A lone phenylalanine sits among the small, aliphatic and charged side chains of this site on a four helix bundle protein from Candidatus Falkowbacteria. The starting binder was an 89-residue minibinder.

Target: MEPFRFLHFKVYQDAKNYFKKILVISERVKSYSFKDQIRRASLSIILNIAEGSSRKSDLEFARFLEISIGSLNEVAACIDIMKELNKINETEYKKFMSEAEELAKQLGGFIKMLRAKKVKC

Starting binder: MKYKKVVKRIFKTADASPSFARMLFDAGKAAEEEHHHHHHHHGFSKEEQDFVDKEAKKAEKRMKKKGYISEQAYRFIKSFIYVILAELQ

Backbone model:
Amino acid sequence: MEPFRFLHFKVYQDAKNYFKKILVISERVKSYSFKDQIRRASLSIILNIAEGSSRKSDLEFARFLEISIGSLNEVAACIDIMKELNKINETEYKKFMSEAEELAKQLGGFIKMLRAKKVKC
Amino acid sequence: MKYKKVVKRIFKTADASPSFARMLFDAGKAAEEEHHHHHHHHGFSKEEQDFVDKEAKKAEKRMKKKGYISEQAYRFIKSFIYVILAELQ
């Protein structure tokens, strides 16, 4: 198995770029607890993609990608709350939610591919 | 008032998302451990506190029907609600 093959995944690179943007806007949050939660949830998306890629089983890999989707949902909820708190404007909100939706589509498509290979065997 | 909209939005999201509800509990517990001698409701009016208590009580009833919370769980979620509300200027 190729070491660190997740480095070549588009979804991994996109999740990293999303995380960088989350780090920037999270500085608008004064509360340590809320800021920390946003950052940890966003990093978890990345780490579960990487962890899943090391598994020999496609089923196990898909399971880790599902964990990434869960973390992505947490981030989307945090972005929604930041909008409600007026920490981000409508344009920023739409951008972050659109990127989250795109990541969700990529993760979901990856999961479908992994599961289709198992079924066809 | 803005704080009312924020509180209702948070609990509506928590009702629809188990992962978000878990996040609220974990963040509230972490906030309590960081400031364990201080109440997070300091600096909020009685009216604001009464509203938060009322909405948390409603959310607790819904969460109890799902079988996922104890009374202490709702208290931790309340603590994080005040952390979030402190972000309003």

All structures and effects of swaps were computed, not measured. Each variant was built on the running best and compared with it, and swaps always name binder residues.

## Variant 1

I10V/S19A/F20Y changed residues resting against the target's I81, E74 and A77, respectively. The variant was predicted to be beneficial and became the running best. V10 moved to target E84 and A19 to N73, while Y20 spanned A77, D80 and I81 and hydrogen-bonded to D80. Tyrosine probably suited this mixed surface by adding a hydroxyl to the ring, though no swap was tested alone.

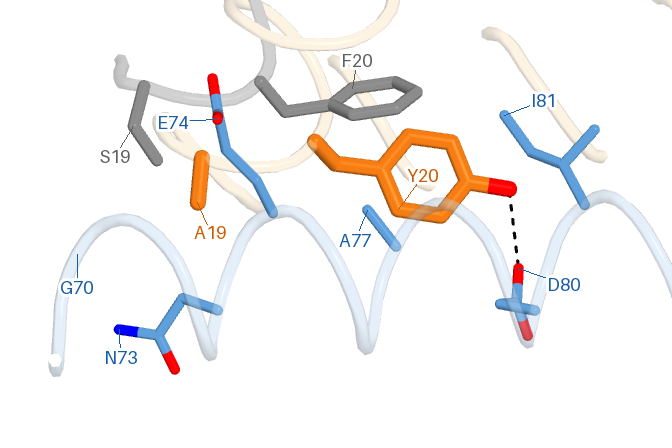
F20Y and S19A near target N73, A77, D80 and I81, with old side chains gray, new ones orange and target residues blue. Dashes in these pictures mark polar contacts in a single prediction; the text counts only contacts that most of the models share.

## Variant 2

V10P/A19P/A31V replaced residues touching target E84, N73 and, faintly, S33. Introducing these swaps sharply decreased predicted affinity. No reliable placement emerged, plausibly because proline lacks the backbone NH that helices use for hydrogen bonding.

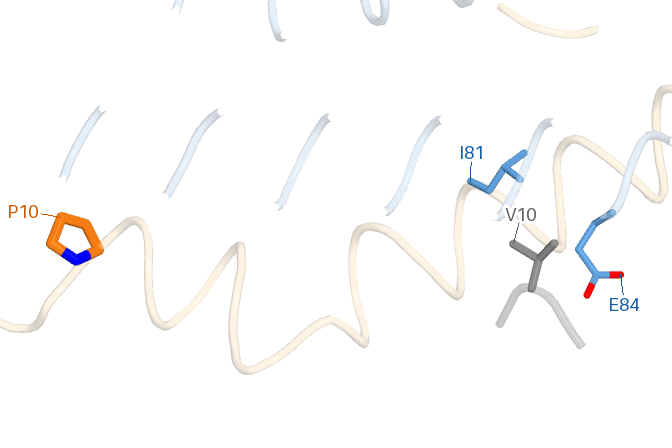
V10P near target I81 and E84, overlaid on the earlier design's pose.

## Variant 3

R22K/E34N/I84R/L88I altered a glancing contact with target E74, packing against Y32, and two contacts with target L85. Predicted affinity went down steeply. The complex was too uncertain to read, but a charged arginine beside the target's leucine was a likely liability.

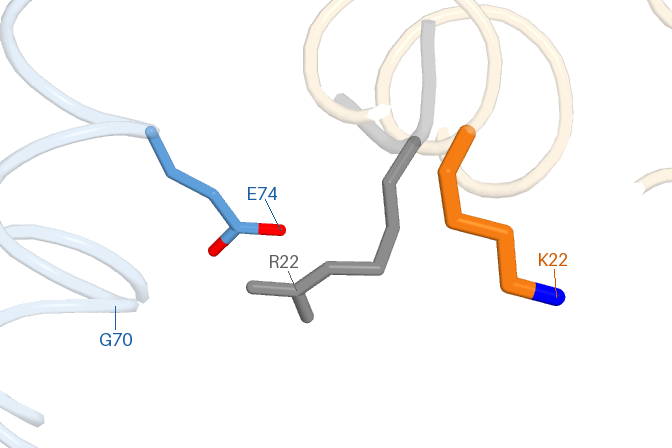
R22K near target G70 and E74, overlaid on the earlier design's pose.

## Variant 4

R9E/A31H changed an arginine salt-bridged to target E84 and an alanine grazing S33. The modelled effect was detrimental. H31 hydrogen-bonded to target S33, but E9 put a negative charge beside E84, and that repulsion probably outweighed the gain.

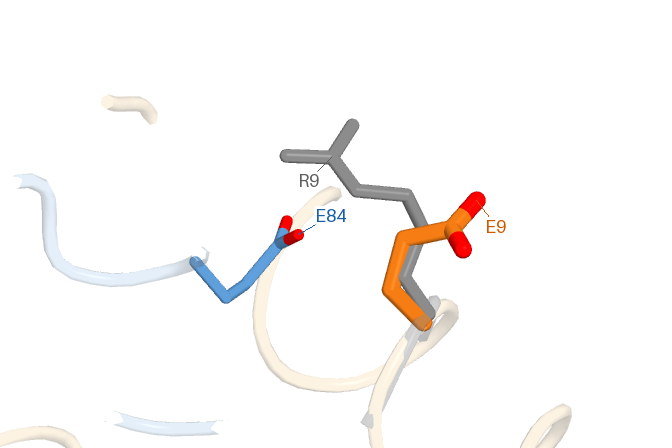
R9E beside target E84.

## Variant 5

T13R/E34V/E87Q replaced residues brushing target D80, lying against Y32 and, in the case of E87, holding the target's K30 and S31 backbone while salt-bridging to K87. These swaps greatly decreased expected affinity. The binder had no dependable pose, perhaps because glutamine lacks the charge that paired with the lysine.

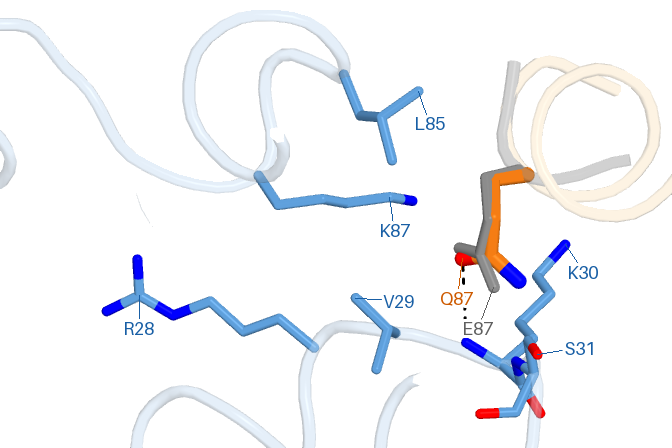
E87Q near target K30, S31 and K87.

## Variant 6

D15A/A16K/D26K changed two residues without lasting target contacts and an aspartate close to the target's like-charged E74. Predicted affinity went up, giving a new running best. K26 lay against target Q37 and salt-bridged to E74, while the other two positions stayed uninvolved. Turning repulsion into attraction was the likeliest explanation.

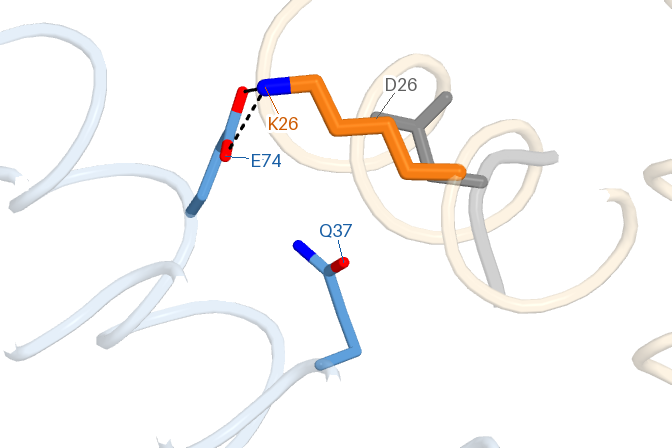
D26K near target Q37 and E74.

## Variant 7

S17N/A19S/K26D/E87D altered a noncontacting loop residue and the partners of target N73, E74 and K87. The computed verdict was unfavorable. S19 still touched target N73, and D87 kept the salt bridge and backbone bonds, though not the contact with target L85. D26 again faced the acidic E74, probably the main cost.

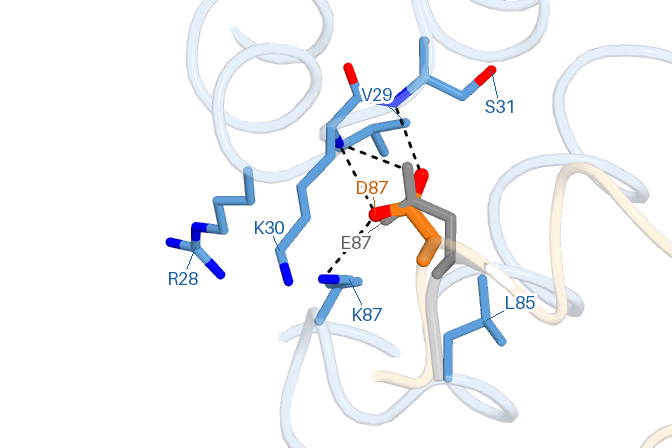
E87D near target K30, S31, L85 and K87.

## Variant 8

Y20Q/R22P/E34D/A86T changed the tyrosine bonded to target D80, an arginine now salt-bridged to E74, and residues touching Y32 and, lightly, K30. Together they lowered predicted affinity. Q20 retained only target A77, while P22 and D34 held no stable contacts. The lost ring and polar links may all have contributed.

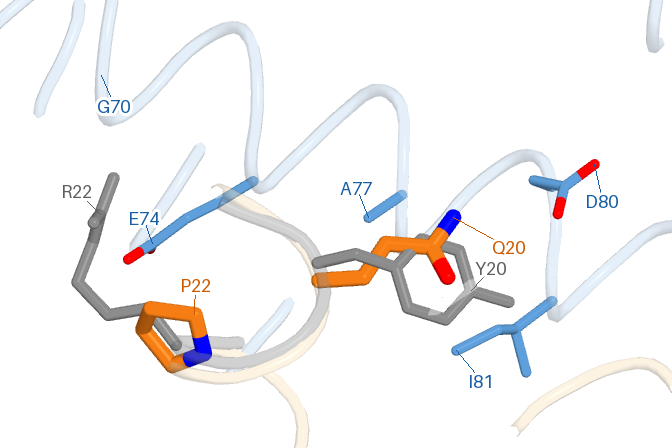
Y20Q and R22P near target E74, A77, D80 and I81.

## Variant 9

M23H/I84V replaced a methionine nestled among target Q37, E74, A77, C78 and I81, and an isoleucine against target I81 and L85. Expected affinity fell a long way. No credible complex formed in the prediction. A rigid, polar histidine probably fitted this hollow less well than flexible methionine, and valine offered less reach.

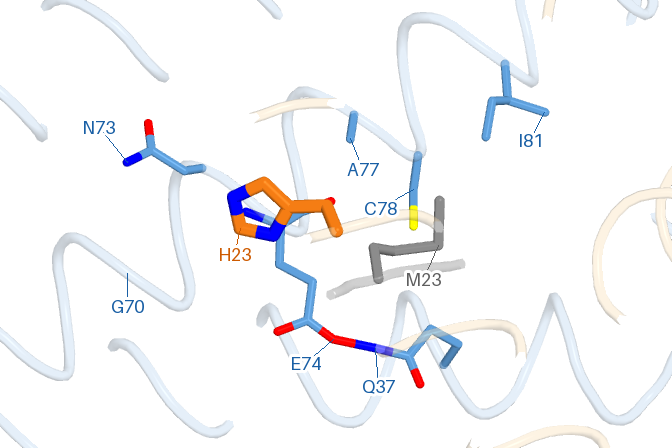
M23H among target Q37, A77, C78 and I81.

## Variant 10

R9F/A86R/E87Q changed an arginine bridging target D80 and E84, an alanine skimming K30, and the glutamate paired with K87. The variant was predicted to be strongly detrimental. Its placement was unresolved. Removing both charged anchors while adding an arginine near the target's lysines could explain this.

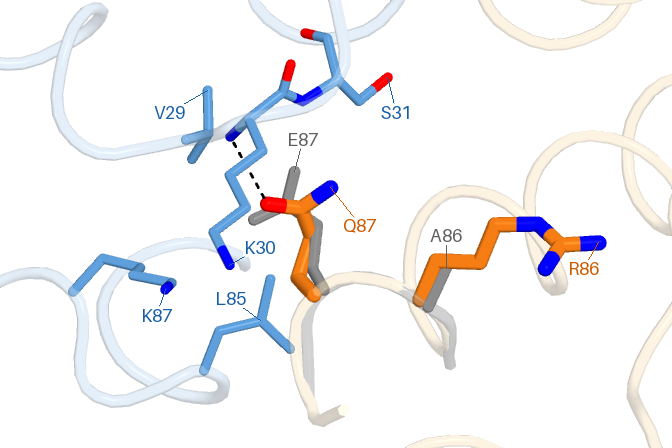
E87Q and A86R near target K30, S31 and K87.

## Variant 11

Y20F/K26D/A30E altered the partners of target D80 and E74, plus an alanine just reaching S33. Introducing them reduced modelled affinity. F20 kept target A77 and I81 but lost the hydrogen bond, and D26 lost the salt bridge. E30 paired with target R40 but also approached the acidic D36, and apparently could not compensate.

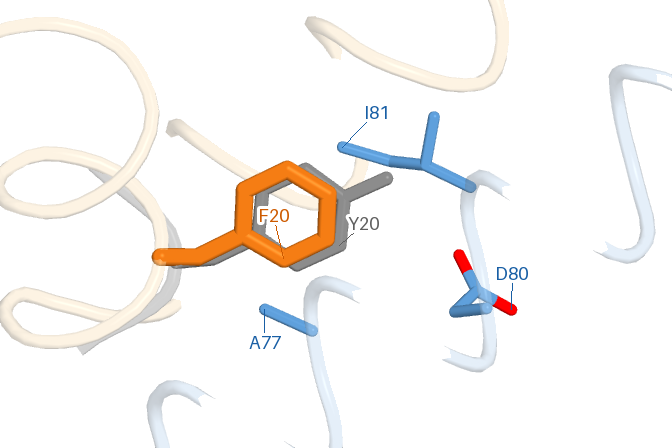
Y20F near target A77, D80 and I81.

## Variant 12

I84E/L88R replaced two hydrophobic residues against target L85, the first also touching I81. Predicted affinity dropped sharply. No trustworthy pose remained, probably because charged groups give up favorable contact with water when pressed against a nonpolar patch.

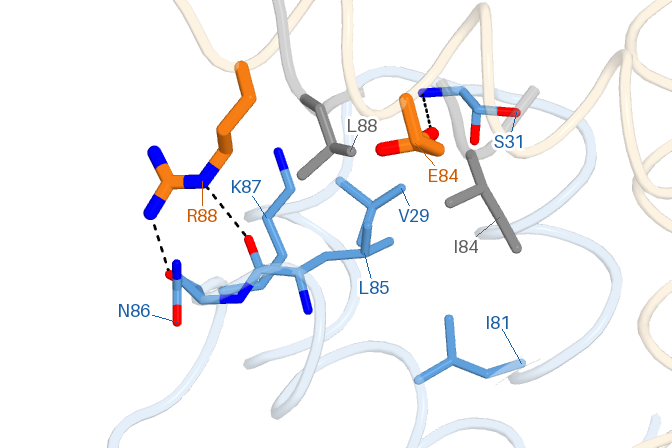
I84E and L88R near target I81, L85 and K87.

## Variant 13

L24W/A86K changed residues that only grazed target I81 and K30. The computed effect was severely detrimental. W24 reached target A77, C78 and I81, but the binder's Y20 lost D80 and its A19 lost N73. The bulky ring may have displaced its neighbors, so new contacts need not mean a better fit.

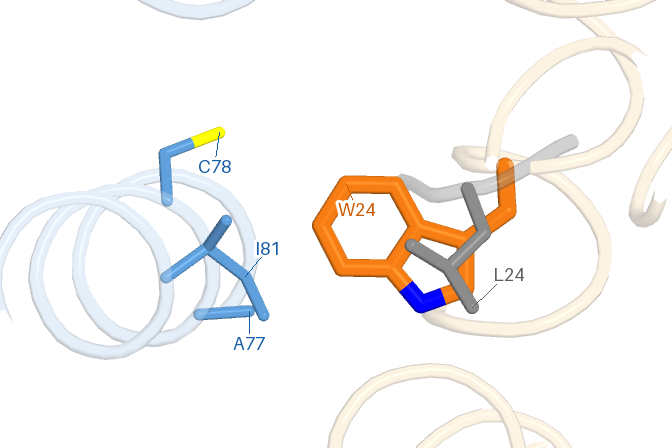
L24W near target A77, C78 and I81.

## Variant 14

L24F/A27D replaced the leucine at the edge of target I81 and an alanine against Q37. These swaps cut predicted affinity heavily. The pose was uncertain, but crowding at binder position 24 would agree with the tryptophan result, and aspartate may have been awkward in alanine's small space.

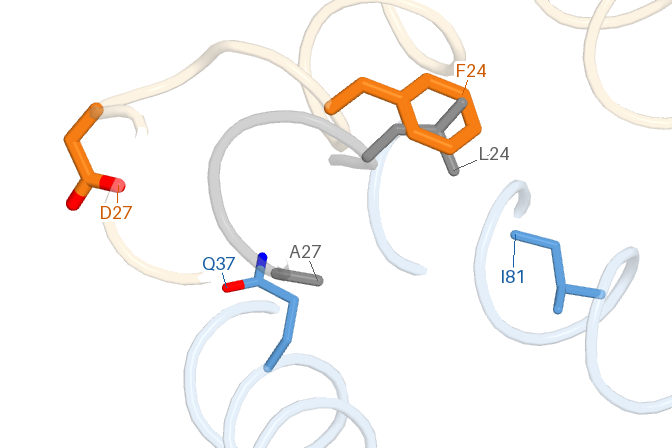
A27D and L24F near target Q37 and I81, overlaid on the earlier design's pose.

## Variant 15

L85I/L88F changed one binder leucine with no persistent contact and another resting on target L85. Expected affinity rose, and the variant became the running best. F88 kept that contact, while the binder's V10 and F80 gained target I81 and its M23 gained F34. The larger ring may have settled the hydrophobic packing, though L85I could have helped indirectly.

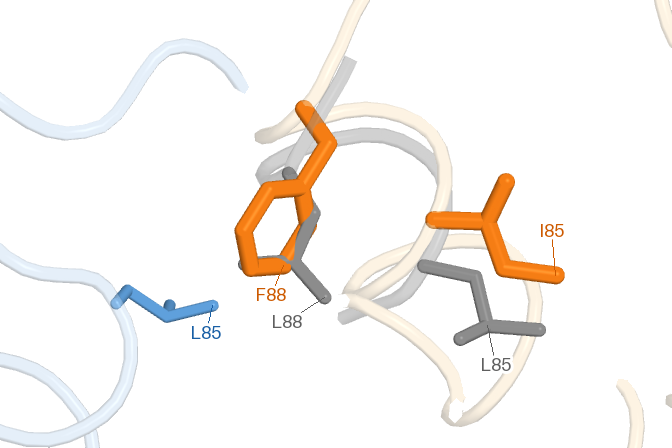
L88F and L85I with target L85.

## Variant 16

Y20V/R22H/F80L/F88L altered the partners of target D80 and E74, a phenylalanine against F34 and I81, and another against target L85. The prediction was strongly unfavorable. V20 touched only target A77, H22 lost the salt bridge, and L80 fell out of contact, although L88 kept its partner. The smaller side chains probably left the interface underfilled.

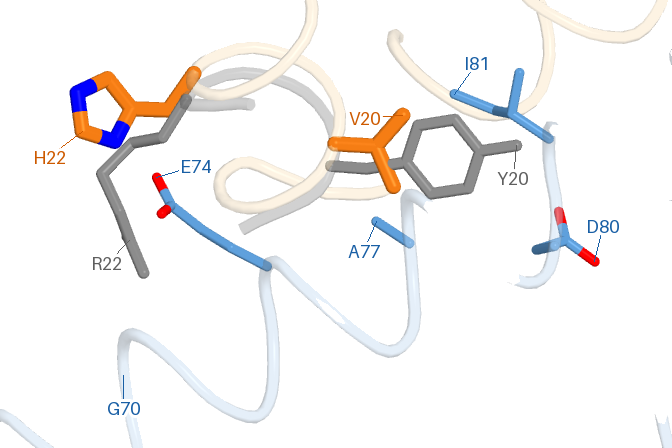
Y20V and R22H near target E74, A77, D80 and I81.

## Variant 17

Y20H/K26R/E34R/A86L changed the residues bonded to target D80 and E74, and two at the fringe near Y32, S33 and K30. Introducing them greatly decreased predicted affinity. With no convincing pose, the cause stayed unclear. Arginine kept the charge at position 26, so that charge alone was apparently insufficient.

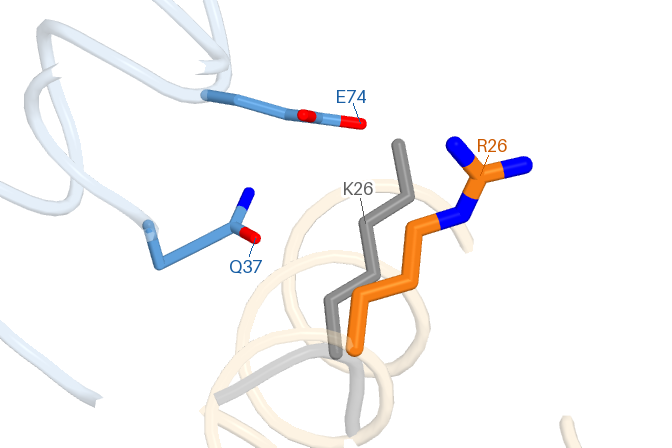
K26R near target Q37 and E74, overlaid on the earlier design's pose.

## Variant 18

A19V/K26Q/E87Q replaced the alanine against target N73 and the residues salt-bridged to E74 and K87. Modelled affinity went down steeply. V19 kept its contact, Q26 hydrogen-bonded to target Q37, and Q87 held the K30 backbone. Both salt bridges and the bond to S31 vanished, suggesting that neutral amides were poor substitutes for charges here.

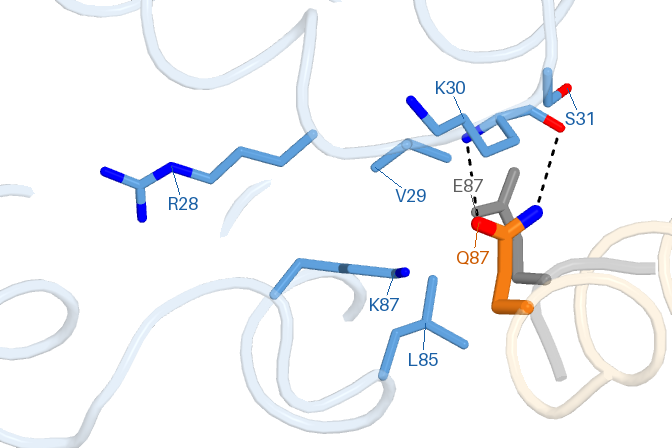
E87Q near target K30, S31 and K87.

## Variant 19

T13N/F25L/E32D/A86G changed three residues then without regular target contacts and the alanine grazing target K30. The variant was predicted to be beneficial and was carried forward. N13 hydrogen-bonded to target D80, while the other positions gained nothing visible. That bond plausibly helped, though it was never tested separately.

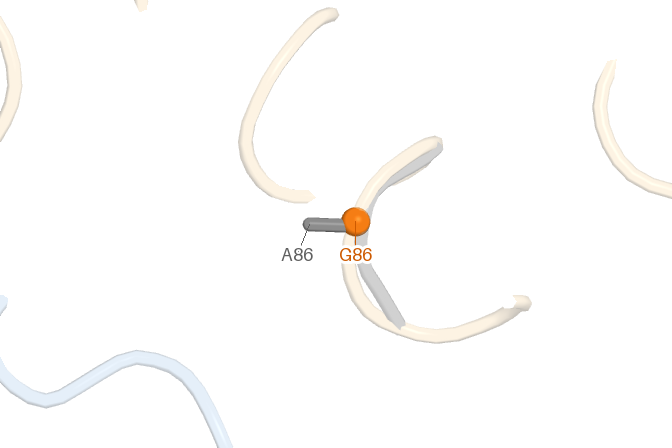
A86G, with no target residue close enough to be drawn.

## What the predictions favor

The best design overall was variant 19, which also carried the swaps of variants 1, 6 and 15. It had a confidently modelled interface and far higher predicted affinity than the start.

Final binder: MKYKKVVKRVFKNAAKSPAYARMLLKAGKAADEEHHHHHHHHGFSKEEQDFVDKEAKKAEKRMKKKGYISEQAYRFIKSFIYVIIGEFQ

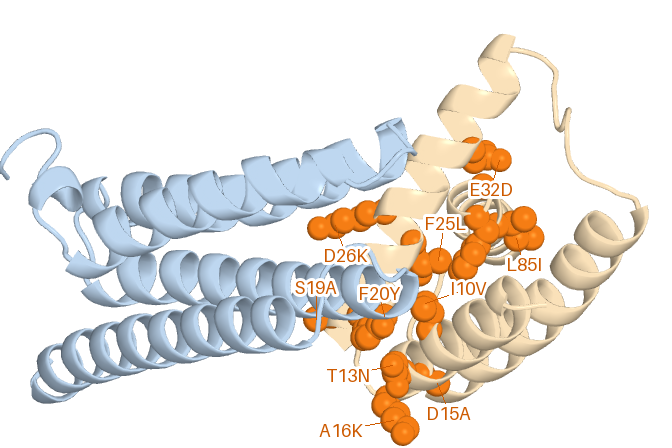
The final complex, with the target pale blue, the binder pale orange and side chains that differ from the start as orange spheres.

Since swaps always came in groups, individual preferences remained inferences. The predictions favored a hydrophobic center, with the binder's M23 among target F34, A77, C78 and I81, its F80 against F34 and I81, and its F88 against target L85. Every variant replacing binder I84 fared poorly, although that residue had no steady contact in the final model.

Around this center, they favored complementary polar groups. The binder's Y20 and N13 hydrogen-bonded to target D80, its R9 paired with E84, and its R22 and K26 paired with E74. Binder E87 supplied a negative charge for target K87 and hydrogen bonds to the K30 and S31 backbone.

The changes to avoid, by these predictions, were acids at binder positions 9 and 26, a neutral amide at 87, loss of the tyrosine at 20, aromatic bulk at 24, charges at 84 and 88, and prolines within the contacting helices.